Researcher: How does an antibody grip a surface rich in glycine, serine and proline, with exposed backbone and few large side chains to hold? That is the problem at this mostly loop site on antibiotic biosynthesis monooxygenase from Micrococcales.

Target sequence: MFARVSTYQPGPGSSGAPTDDTVSRVLQLPGCLGIYYLLGKDNKSLSISLWEDQEALAGSEEAATKIRTETSAEQHMQILGVEEYEVLTRQLKG

Starting Fv: VH: QVQLQQSGAELVKPGASVKISCKASGYTFTNSIMNWVKQRPGKGLEWIGQIIVVYDIINYNGKFKGKATLTADKSSSTAYMQFSSLTSEDSAVYFCARWDLEKNEGFDYWGQGTTLTVSS VL: DIQMTQTTSSLSASLGDRVSISCRASQDVNGYLNWYQQKPDGTVKLLIHYADELYSGVPSRFSGSGFGTDYSLTITNLEQEDIATYFCQQAFMFPVTFGAGTKLEIK

A model of the two together, with the target as the first chain:
């Protein structure tokens, strides 16, 4: 399991949250297992998308970049960075 | 019709507190950001801060942090700005102005303004 | 903070004239630049958003232009109702900041 972590800085015209359309577009990408959107106290937000394997992560890069660029412009957010991780442990209660 | 109706003029003494209201109608209050702006003659417009209504997330201009407190009541579609420790420098007209998150077109509707006079 | 400069504090012009109002940002605001009109009675209205996008219901004699740090509002065929103060605003980053305003009077 792999993750792509994107960091944003919301601007004055942004809620920091995605639209339902943005969420749906990401979830429809091949090998996408889910996504989290997080809002921090310091005017930063994160998205964490989860992918079945490294091939799915790599294969999604172009489509994910297009979605990120388009939605960030529409939602008045700056993209601060995009990083990729291997998920070493996942434990969810329930 | 979108409308922002502010509370009436306030005359207060230094050191007092005041709470200005901005009642929204004609749109989905929770799908917006409410902004507050100060206008003094010769000083132009100063942005005080905003509240992202659905999340109760507040962004202050550092100049007004600790002076102003922004809140919103979703049930009454009303935003509030409270000032504390008032001085003569706080005498101004105060506006609320919405930023609609769906249209995302700036401060497209403004309240009529509330005149605050702090007299010693 | 991003400083917004409107070097012209007041303008006097005749009906039917064309005027331009300048606005300069202290750094690149990436087109997140809005224009507002404040009438003498204090009423404030949005004219232009995102540098050049005309707000719905605003007469087409208003237009915006610019990029980076340099922006302008142009008004053609000036009418009596255009007597107002015009403010630019950057909404690129916090804190939101405004120009000092340009007061337009009609001779």
């Amino acid at each position: 399991m792999f993750a792509r972590v994107s960091t944003y800085q919301p601007g004055p015209g942004s809620s920091g949250a995605p639209t339902d359309d943005t969420v749906s577009r990401v979830l429809q990408l091949p090998g996408c297992l889910g996504i989290y959107y997080l809002l921090g106290k310091d005017n930063k937000s994160l998205s964490i998308s989860l992918w079945e394997d490294q091939e799915a992560l790599a294969g999604s890069e172009e489509a994910a970049t297009k979605i990120r660029t388009e939605t960030s412009a529409e939602q008045h957010m700056q993209i601060l960075g995009v990083e990729e991780y291997e998920v070493l442990t996942r434990q969810l209660k329930g | 019709q979108v409308q922002l109706q502010q509370s009436g003029a306030e005359l207060v003494k230094p050191g007092a507190s005041v709470k200005i209201s901005c009642k929204a109608s004609g749109y989905t209050f929770t799908n917006s950001i409410m902004n507050w702006v100060k206008q003094r003659p010769g000083k132009g417009l100063e942005w005080i801060g905003q509240i992202i209504v659905v999340y109760d997330i507040i962004n202050y201009n550092g100049k007004f942090k600790g002076k102003a407190t922004l809140t919103a009541d979703k049930s009454s579609s009303t935003a509030y700005m409270q000032f504390s420790s008032l001085t003569s420098e706080d005498s101004a007209v105060y506006f609320c102005a919405r930023w609609d998150l769906e249209k995302n077109e700036g401060f497209d509707y403004w309240g009529q303004g509330t005149t605050l006079t702090v007299s010693s | 903070d991003i400083q917004m400069t409107q070097t012209t504090s007041s303008l006097s012009a005749s009906l039917g004239d064309r005027v331009s109002i300048s606005c300069r940002a202290s750094q690149d605001v990436n087109g997140y630049l809005n224009w507002y009109q404040q009438k003498p009675d204090g009423t404030v209205k949005l004219l232009i958003h995102y540098a050049d996008e005309l707000y719905s219901g605003v007469p087409s004699r208003f237009s915006g232009s610019g990029f980076g740090t340099d922006y302008s509002l142009t008004i053609t065929n000036l009418e009596q109702e255009d007597i107002a103060t015009y403010f630019c605003q950057q909404a690129f980053m916090f804190p939101v900041t405004f120009g000092a305003g340009t007061k337009l009077e009609i001779k």

Modeller: Every structure and outcome here is a computed picture of the interface, not an experimental finding. Numbering is sequential along each chain, and antibody residues are marked VH or VL.

Researcher: VL Y32 touches target H76 and hydrogen-bonds to the A73 backbone, while VL F94 covers target G11, P12 and N43. What does VL Y32N + VL F94S do?

Modeller: It is predicted to destabilize the complex greatly. Neither new residue can be placed reliably. Losing both rings probably removes needed packing, though their shares cannot be separated.

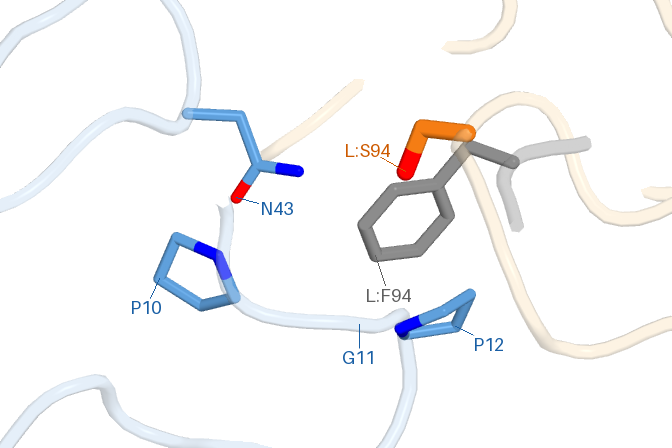
VL F94S beside target P10, G11, P12 and N43, with the old side chain gray, the new one orange and target residues blue. Only one of the repeated predictions is pictured each time, with dashes for its possible hydrogen bonds; some don't hold up in repeat predictions, and the text doesn't count them.

Researcher: And VH V53P, at a CDR-H2 position with no lasting target contact?

Modeller: Predicted stability is essentially unchanged, so the parent sequence stays. Proline does not engage the target either, although VH Y55 gains contact with target S15.

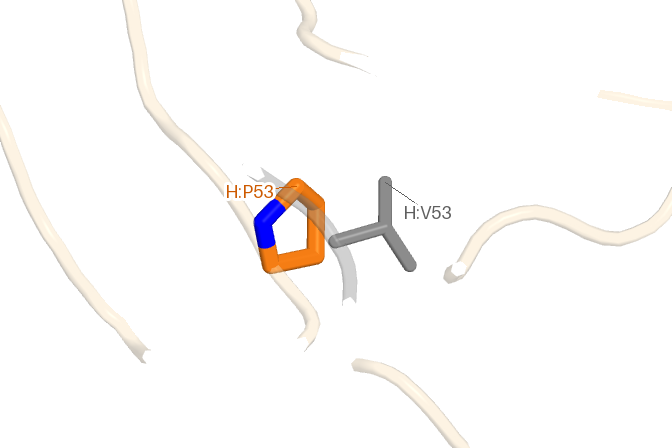
VH V53P, with no target residue near enough to draw.

Researcher: What about VL F94W, enlarging the ring against target G11, P12 and N43?

Modeller: This mutant is predicted to destabilize the complex. Tryptophan keeps those contacts and adds a hydrogen bond to the target P10 backbone, so the contacts do not explain the loss. Its bulk may fit poorly.

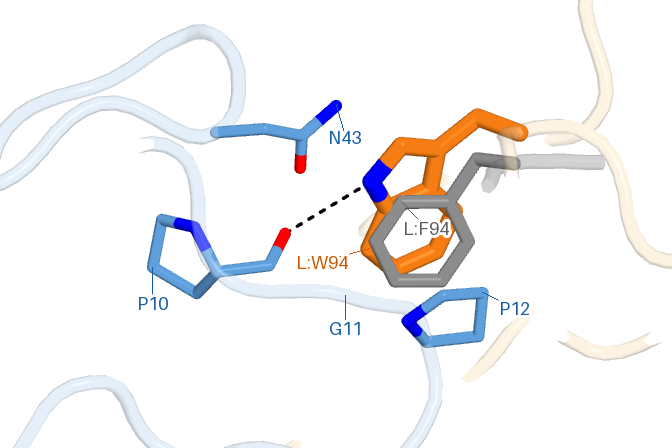
VL F94W beside target P10, G11, P12 and N43.

Researcher: VL F92 only grazes target G11 and P12. How does VL F92P + VL F94W fare?

Modeller: A large destabilization is predicted, with neither residue's placement clear. The loss exceeds that from tryptophan alone, suggesting that proline distorts CDR-L3.

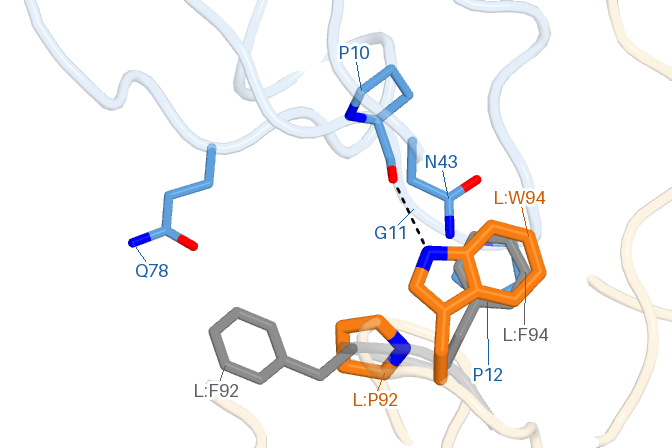
VL F92P + VL F94W near target P10, G11, P12, N43 and Q78.

Researcher: VH Y55 rests on target A17, and VL Y32 meets target A73 and H76. What of VH Y55L + VL Y32F?

Modeller: The pair is predicted to destabilize the complex. The new contacts are uncertain, and this mutant alone cannot show which tyrosine is missed.

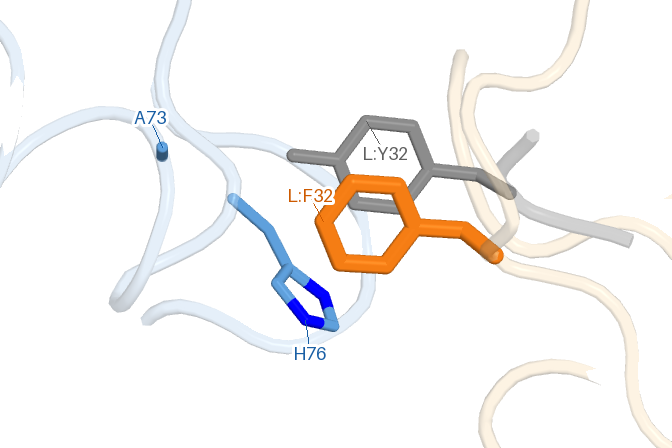
VL Y32F beside target A73 and H76.

Researcher: VH D100 makes no consistent contact, and VL M93 brushes target P12 and Q78. Does VH D100S + VL M93D matter?

Modeller: The modelled complex is about as stable as before, and neither mutation is kept. Serine stays unengaged and aspartate only skims target Q9 and P12, so both positions seem peripheral.

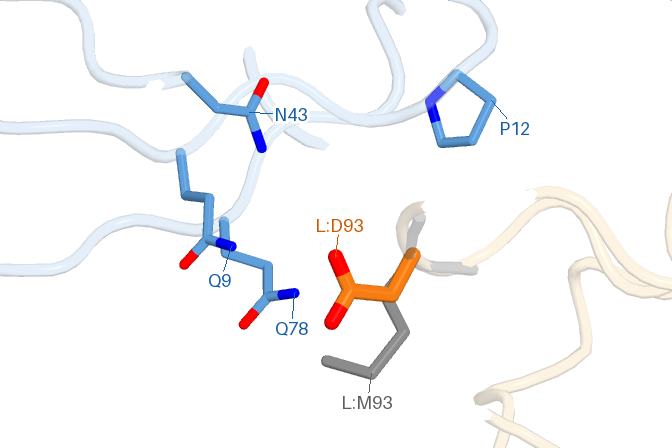
VL M93D near target Q9, P12, N43 and Q78.

Researcher: VH L101A + VL Y32K changes the leucine on target S15 and the tyrosine at target A73 and H76. What follows?

Modeller: Together they are predicted to destabilize the complex. Alanine hardly reaches target S15, lysine keeps H76 but lacks the A73 bond, and VH I33 leaves target G13. Thinner packing is a plausible cause.

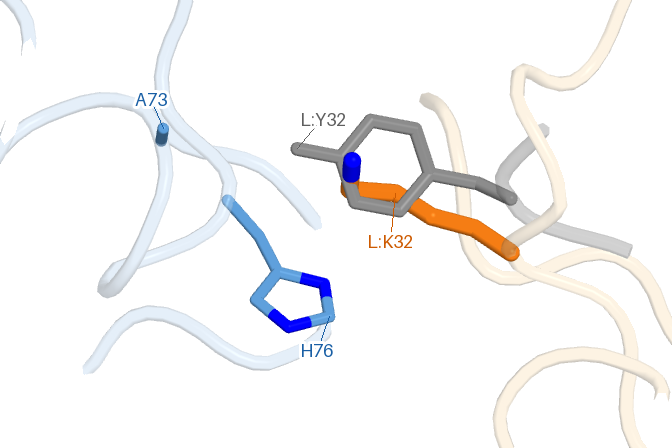
VL Y32K beside target A73 and H76.

Researcher: VH I33 lies against target G13. What if it shrinks along with that same tyrosine, in VH I33V + VL Y32G?

Modeller: Destabilization is predicted. Neither replacement holds the target, and VL F94 loses target N43, though VH W99 gains target P12. The smaller residues probably cannot span the gap.

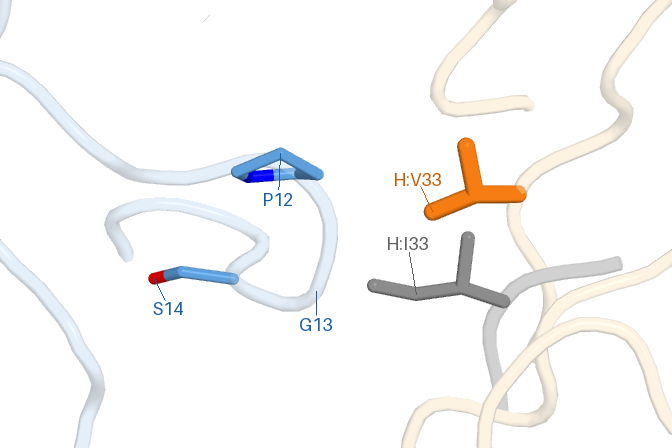
VH I33V near target P12, G13 and S14.

Researcher: And VH Y55L alone, replacing the ring on target A17?

Modeller: It is predicted to destabilize the complex by itself, so the earlier pair's loss cannot be pinned on VL Y32F. Leucine has no dependable placement; a flat ring may suit this target loop better.

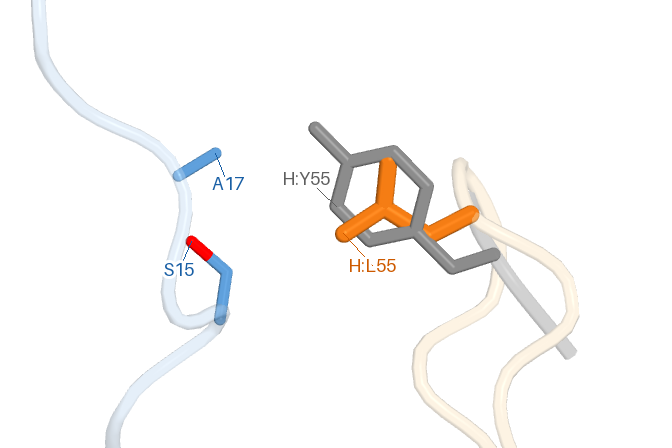
VH Y55L beside target S15 and A17.

Researcher: VH N104 lightly touches target G13, E74 and H76. What about VH N104M + VL F94M, which also replaces the ring over target G11, P12 and N43?

Modeller: The predicted effect is neutral, so the parent sequence stands. VH M104 lies against target Q75 and H76, while VL M94 keeps P12 and N43. VH N59 bonds to the target N43 backbone and VH W99 reaches target P12, but VL Y32 loses its bond to target A73. Gains and losses may cancel.

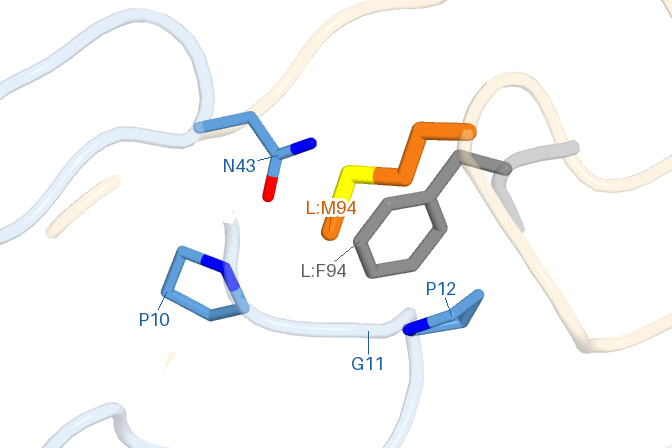
VL F94M beside target P10, G11, P12 and N43.

Researcher: VL F92D puts a charge where phenylalanine grazes target G11 and P12. What happens?

Modeller: It is predicted to stabilize the complex, and it joins the parent sequence. Aspartate hydrogen-bonds to target H76 through its backbone and side chain. A carboxylate is a natural partner for histidine, which apparently outweighs the loss of the bond from VL Y32 to target A73.

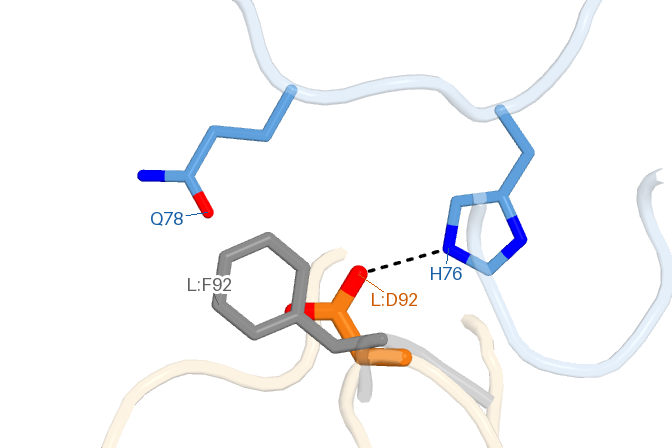
VL F92D beside target H76 and Q78.

Researcher: VL Y32 now simply leans on target H76. How does VL Y32Q compare?

Modeller: The prediction is a destabilized complex. Glutamine touches target H76 and hydrogen-bonds to it, and VH N104 bonds there too, but VL D92 loses its bonds. The new partners may displace a better one.

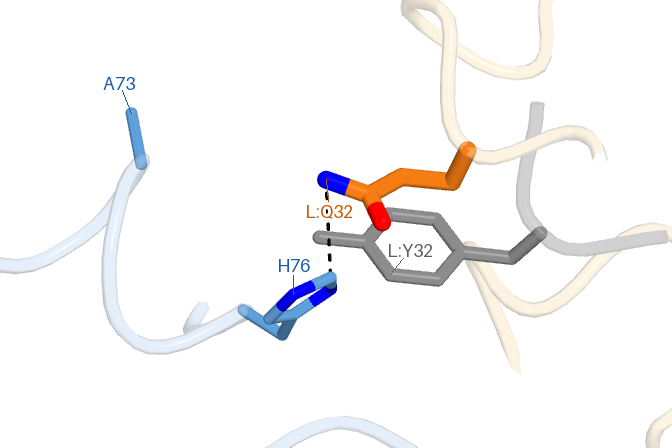
VL Y32Q beside target A73 and H76.

Researcher: VH I57 contacts L39 on a target strand, and VL F94 covers target G11, P12 and N43. What does VH I57V + VL F94L give?

Modeller: This pair is predicted to stabilize the complex, and both mutations enter the parent sequence. Valine retains target L39; leucine retains P12 and N43 but gives up G11. Smaller hydrophobic groups may settle in more easily, though neither can be credited alone.

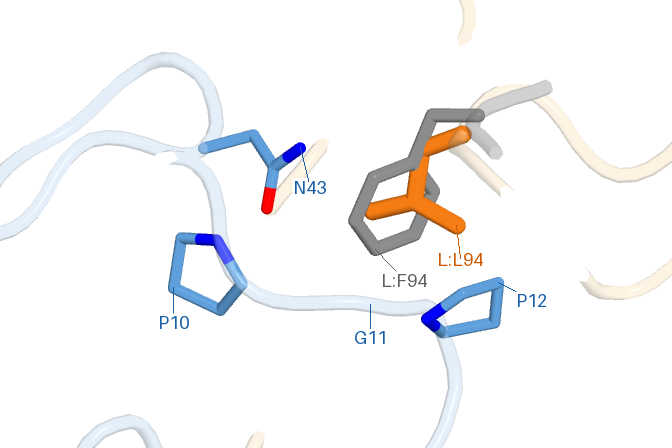
VL F94L beside target P10, G11, P12 and N43.

Researcher: What about VL Y32L, swapping the ring on target H76 for a branched chain?

Modeller: Leucine is predicted to destabilize the complex. It still touches target H76, but VL D92 loses its bonds there and VH L101 leaves target S15. The ring may help hold the histidine in position for the aspartate.

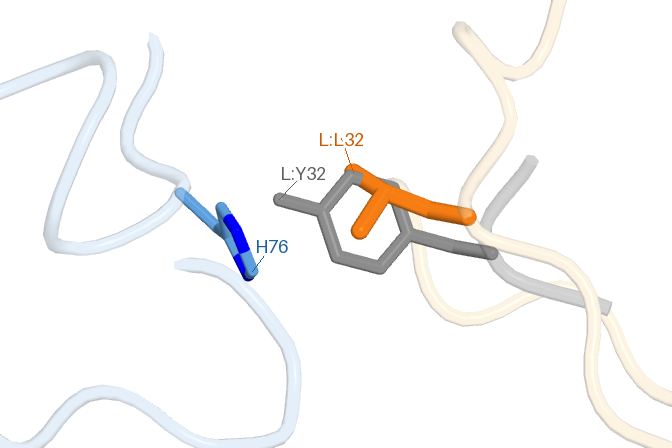
VL Y32L beside target H76.

Researcher: And VL Y32W, against the same histidine?

Modeller: No appreciable change in stability is predicted, so tyrosine stays. Tryptophan keeps the target H76 contact without disturbing others, consistent with a preference for an aromatic face.

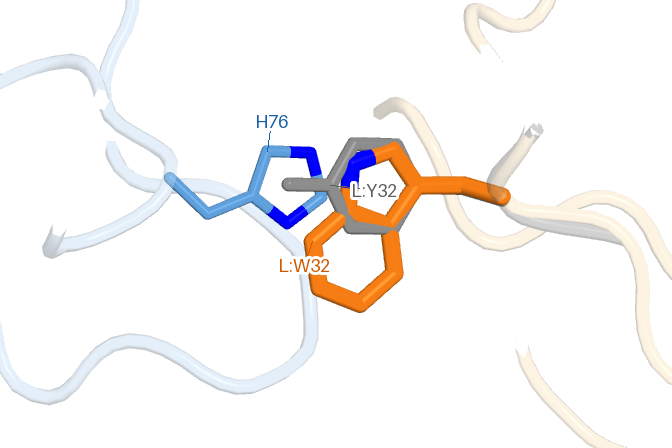
VL Y32W beside target H76.

Researcher: VL V96 sits against target P12. What is the effect of VL V96P?

Modeller: That mutation is predicted to destabilize the complex. Proline still meets target P12, so the contacts offer no explanation. Its constrained backbone might strain CDR-L3.

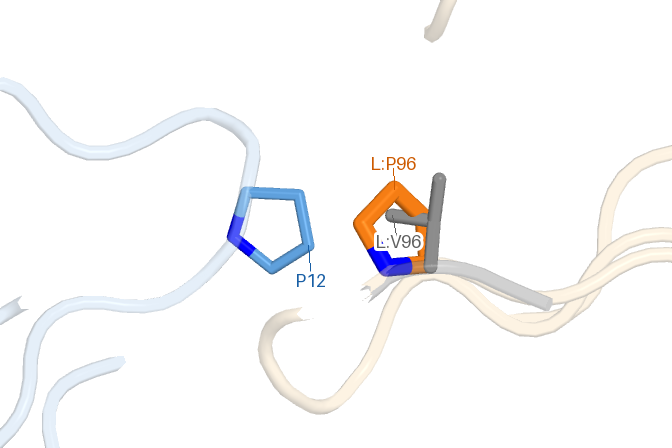
VL V96P beside target P12.

Researcher: VL A91 brushes target P12 and H76, and VL D92 bonds to that histidine. How about VL A91K + VL D92S?

Modeller: Severe destabilization is predicted. Both new residues merely skim target P12, and the H76 bonds vanish. That loss probably matters, though the long, positive lysine could do its own damage.

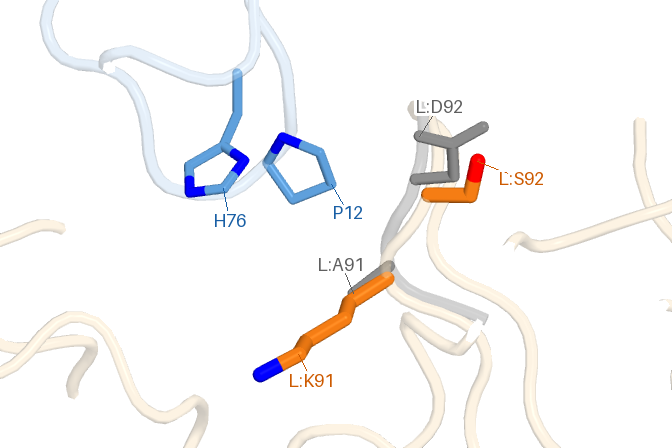
VL A91K + VL D92S near target P12 and H76.

Researcher: VH W99 lies over target P12 and G13. What does VH W99M do?

Modeller: Predicted stability holds roughly level, and the mutation is not kept. Methionine touches only target G13, while VH E102 gains hydrogen bonds to target G13 and S15. These may offset VH Y55 leaving target A17 and VH L101 leaving target S15.

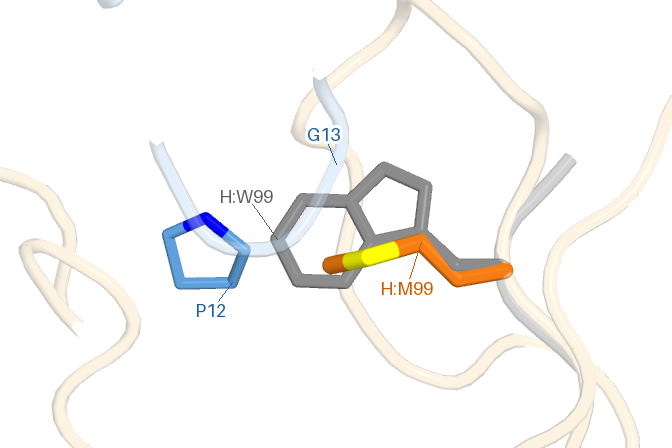
VH W99M beside target P12 and G13.

Researcher: Which design comes out best overall?

Modeller: The one carrying VH I57V + VL F92D + VL F94L. It is predicted to form a far more stable complex than the starting design, with moderate confidence in the modelled interface.

Final Fv: VH: QVQLQQSGAELVKPGASVKISCKASGYTFTNSIMNWVKQRPGKGLEWIGQIIVVYDVINYNGKFKGKATLTADKSSSTAYMQFSSLTSEDSAVYFCARWDLEKNEGFDYWGQGTTLTVSS VL: DIQMTQTTSSLSASLGDRVSISCRASQDVNGYLNWYQQKPDGTVKLLIHYADELYSGVPSRFSGSGFGTDYSLTITNLEQEDIATYFCQQADMLPVTFGAGTKLEIK

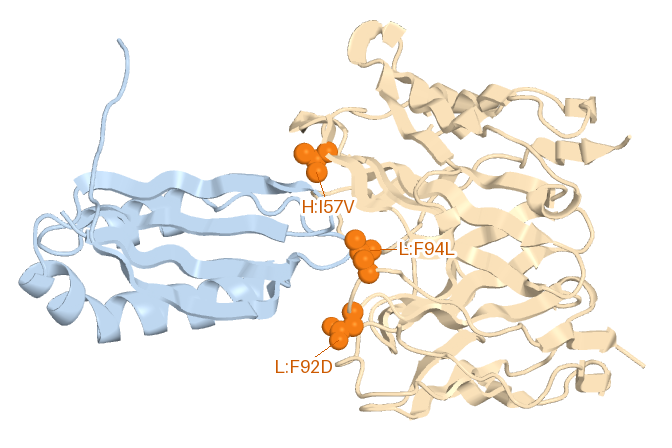
The whole final complex, with the target pale blue, the antibody pale orange and side chains that differ from the start as orange spheres.

Researcher: So what does this target want from a binder?

Modeller: At target H76, the predictions favor a hydrogen-bonding aspartate at VL 92 beside tyrosine or tryptophan at VL 32. They favor modest hydrophobic side chains elsewhere: VL L94 and VL V96 on target P12, and VH V57 on target L39.

The target loop from P12 to A17 is covered by VH I33, I52, Y55, W99 and L101, with methionine tolerated at VH 99. Polar contacts complete the model, though no mutant tests them directly: VH Q50 and VH N59 bond to the target backbone at P12 and N43 respectively, and framework VH K65 forms a salt bridge with target D42.

The predictions argue against proline at VL 92 or 96, tryptophan at VL 94, leucine at VH 55 and nonaromatic residues at VL 32. They also disfavor adding a hydrogen bond to target H76 at the aspartate's expense.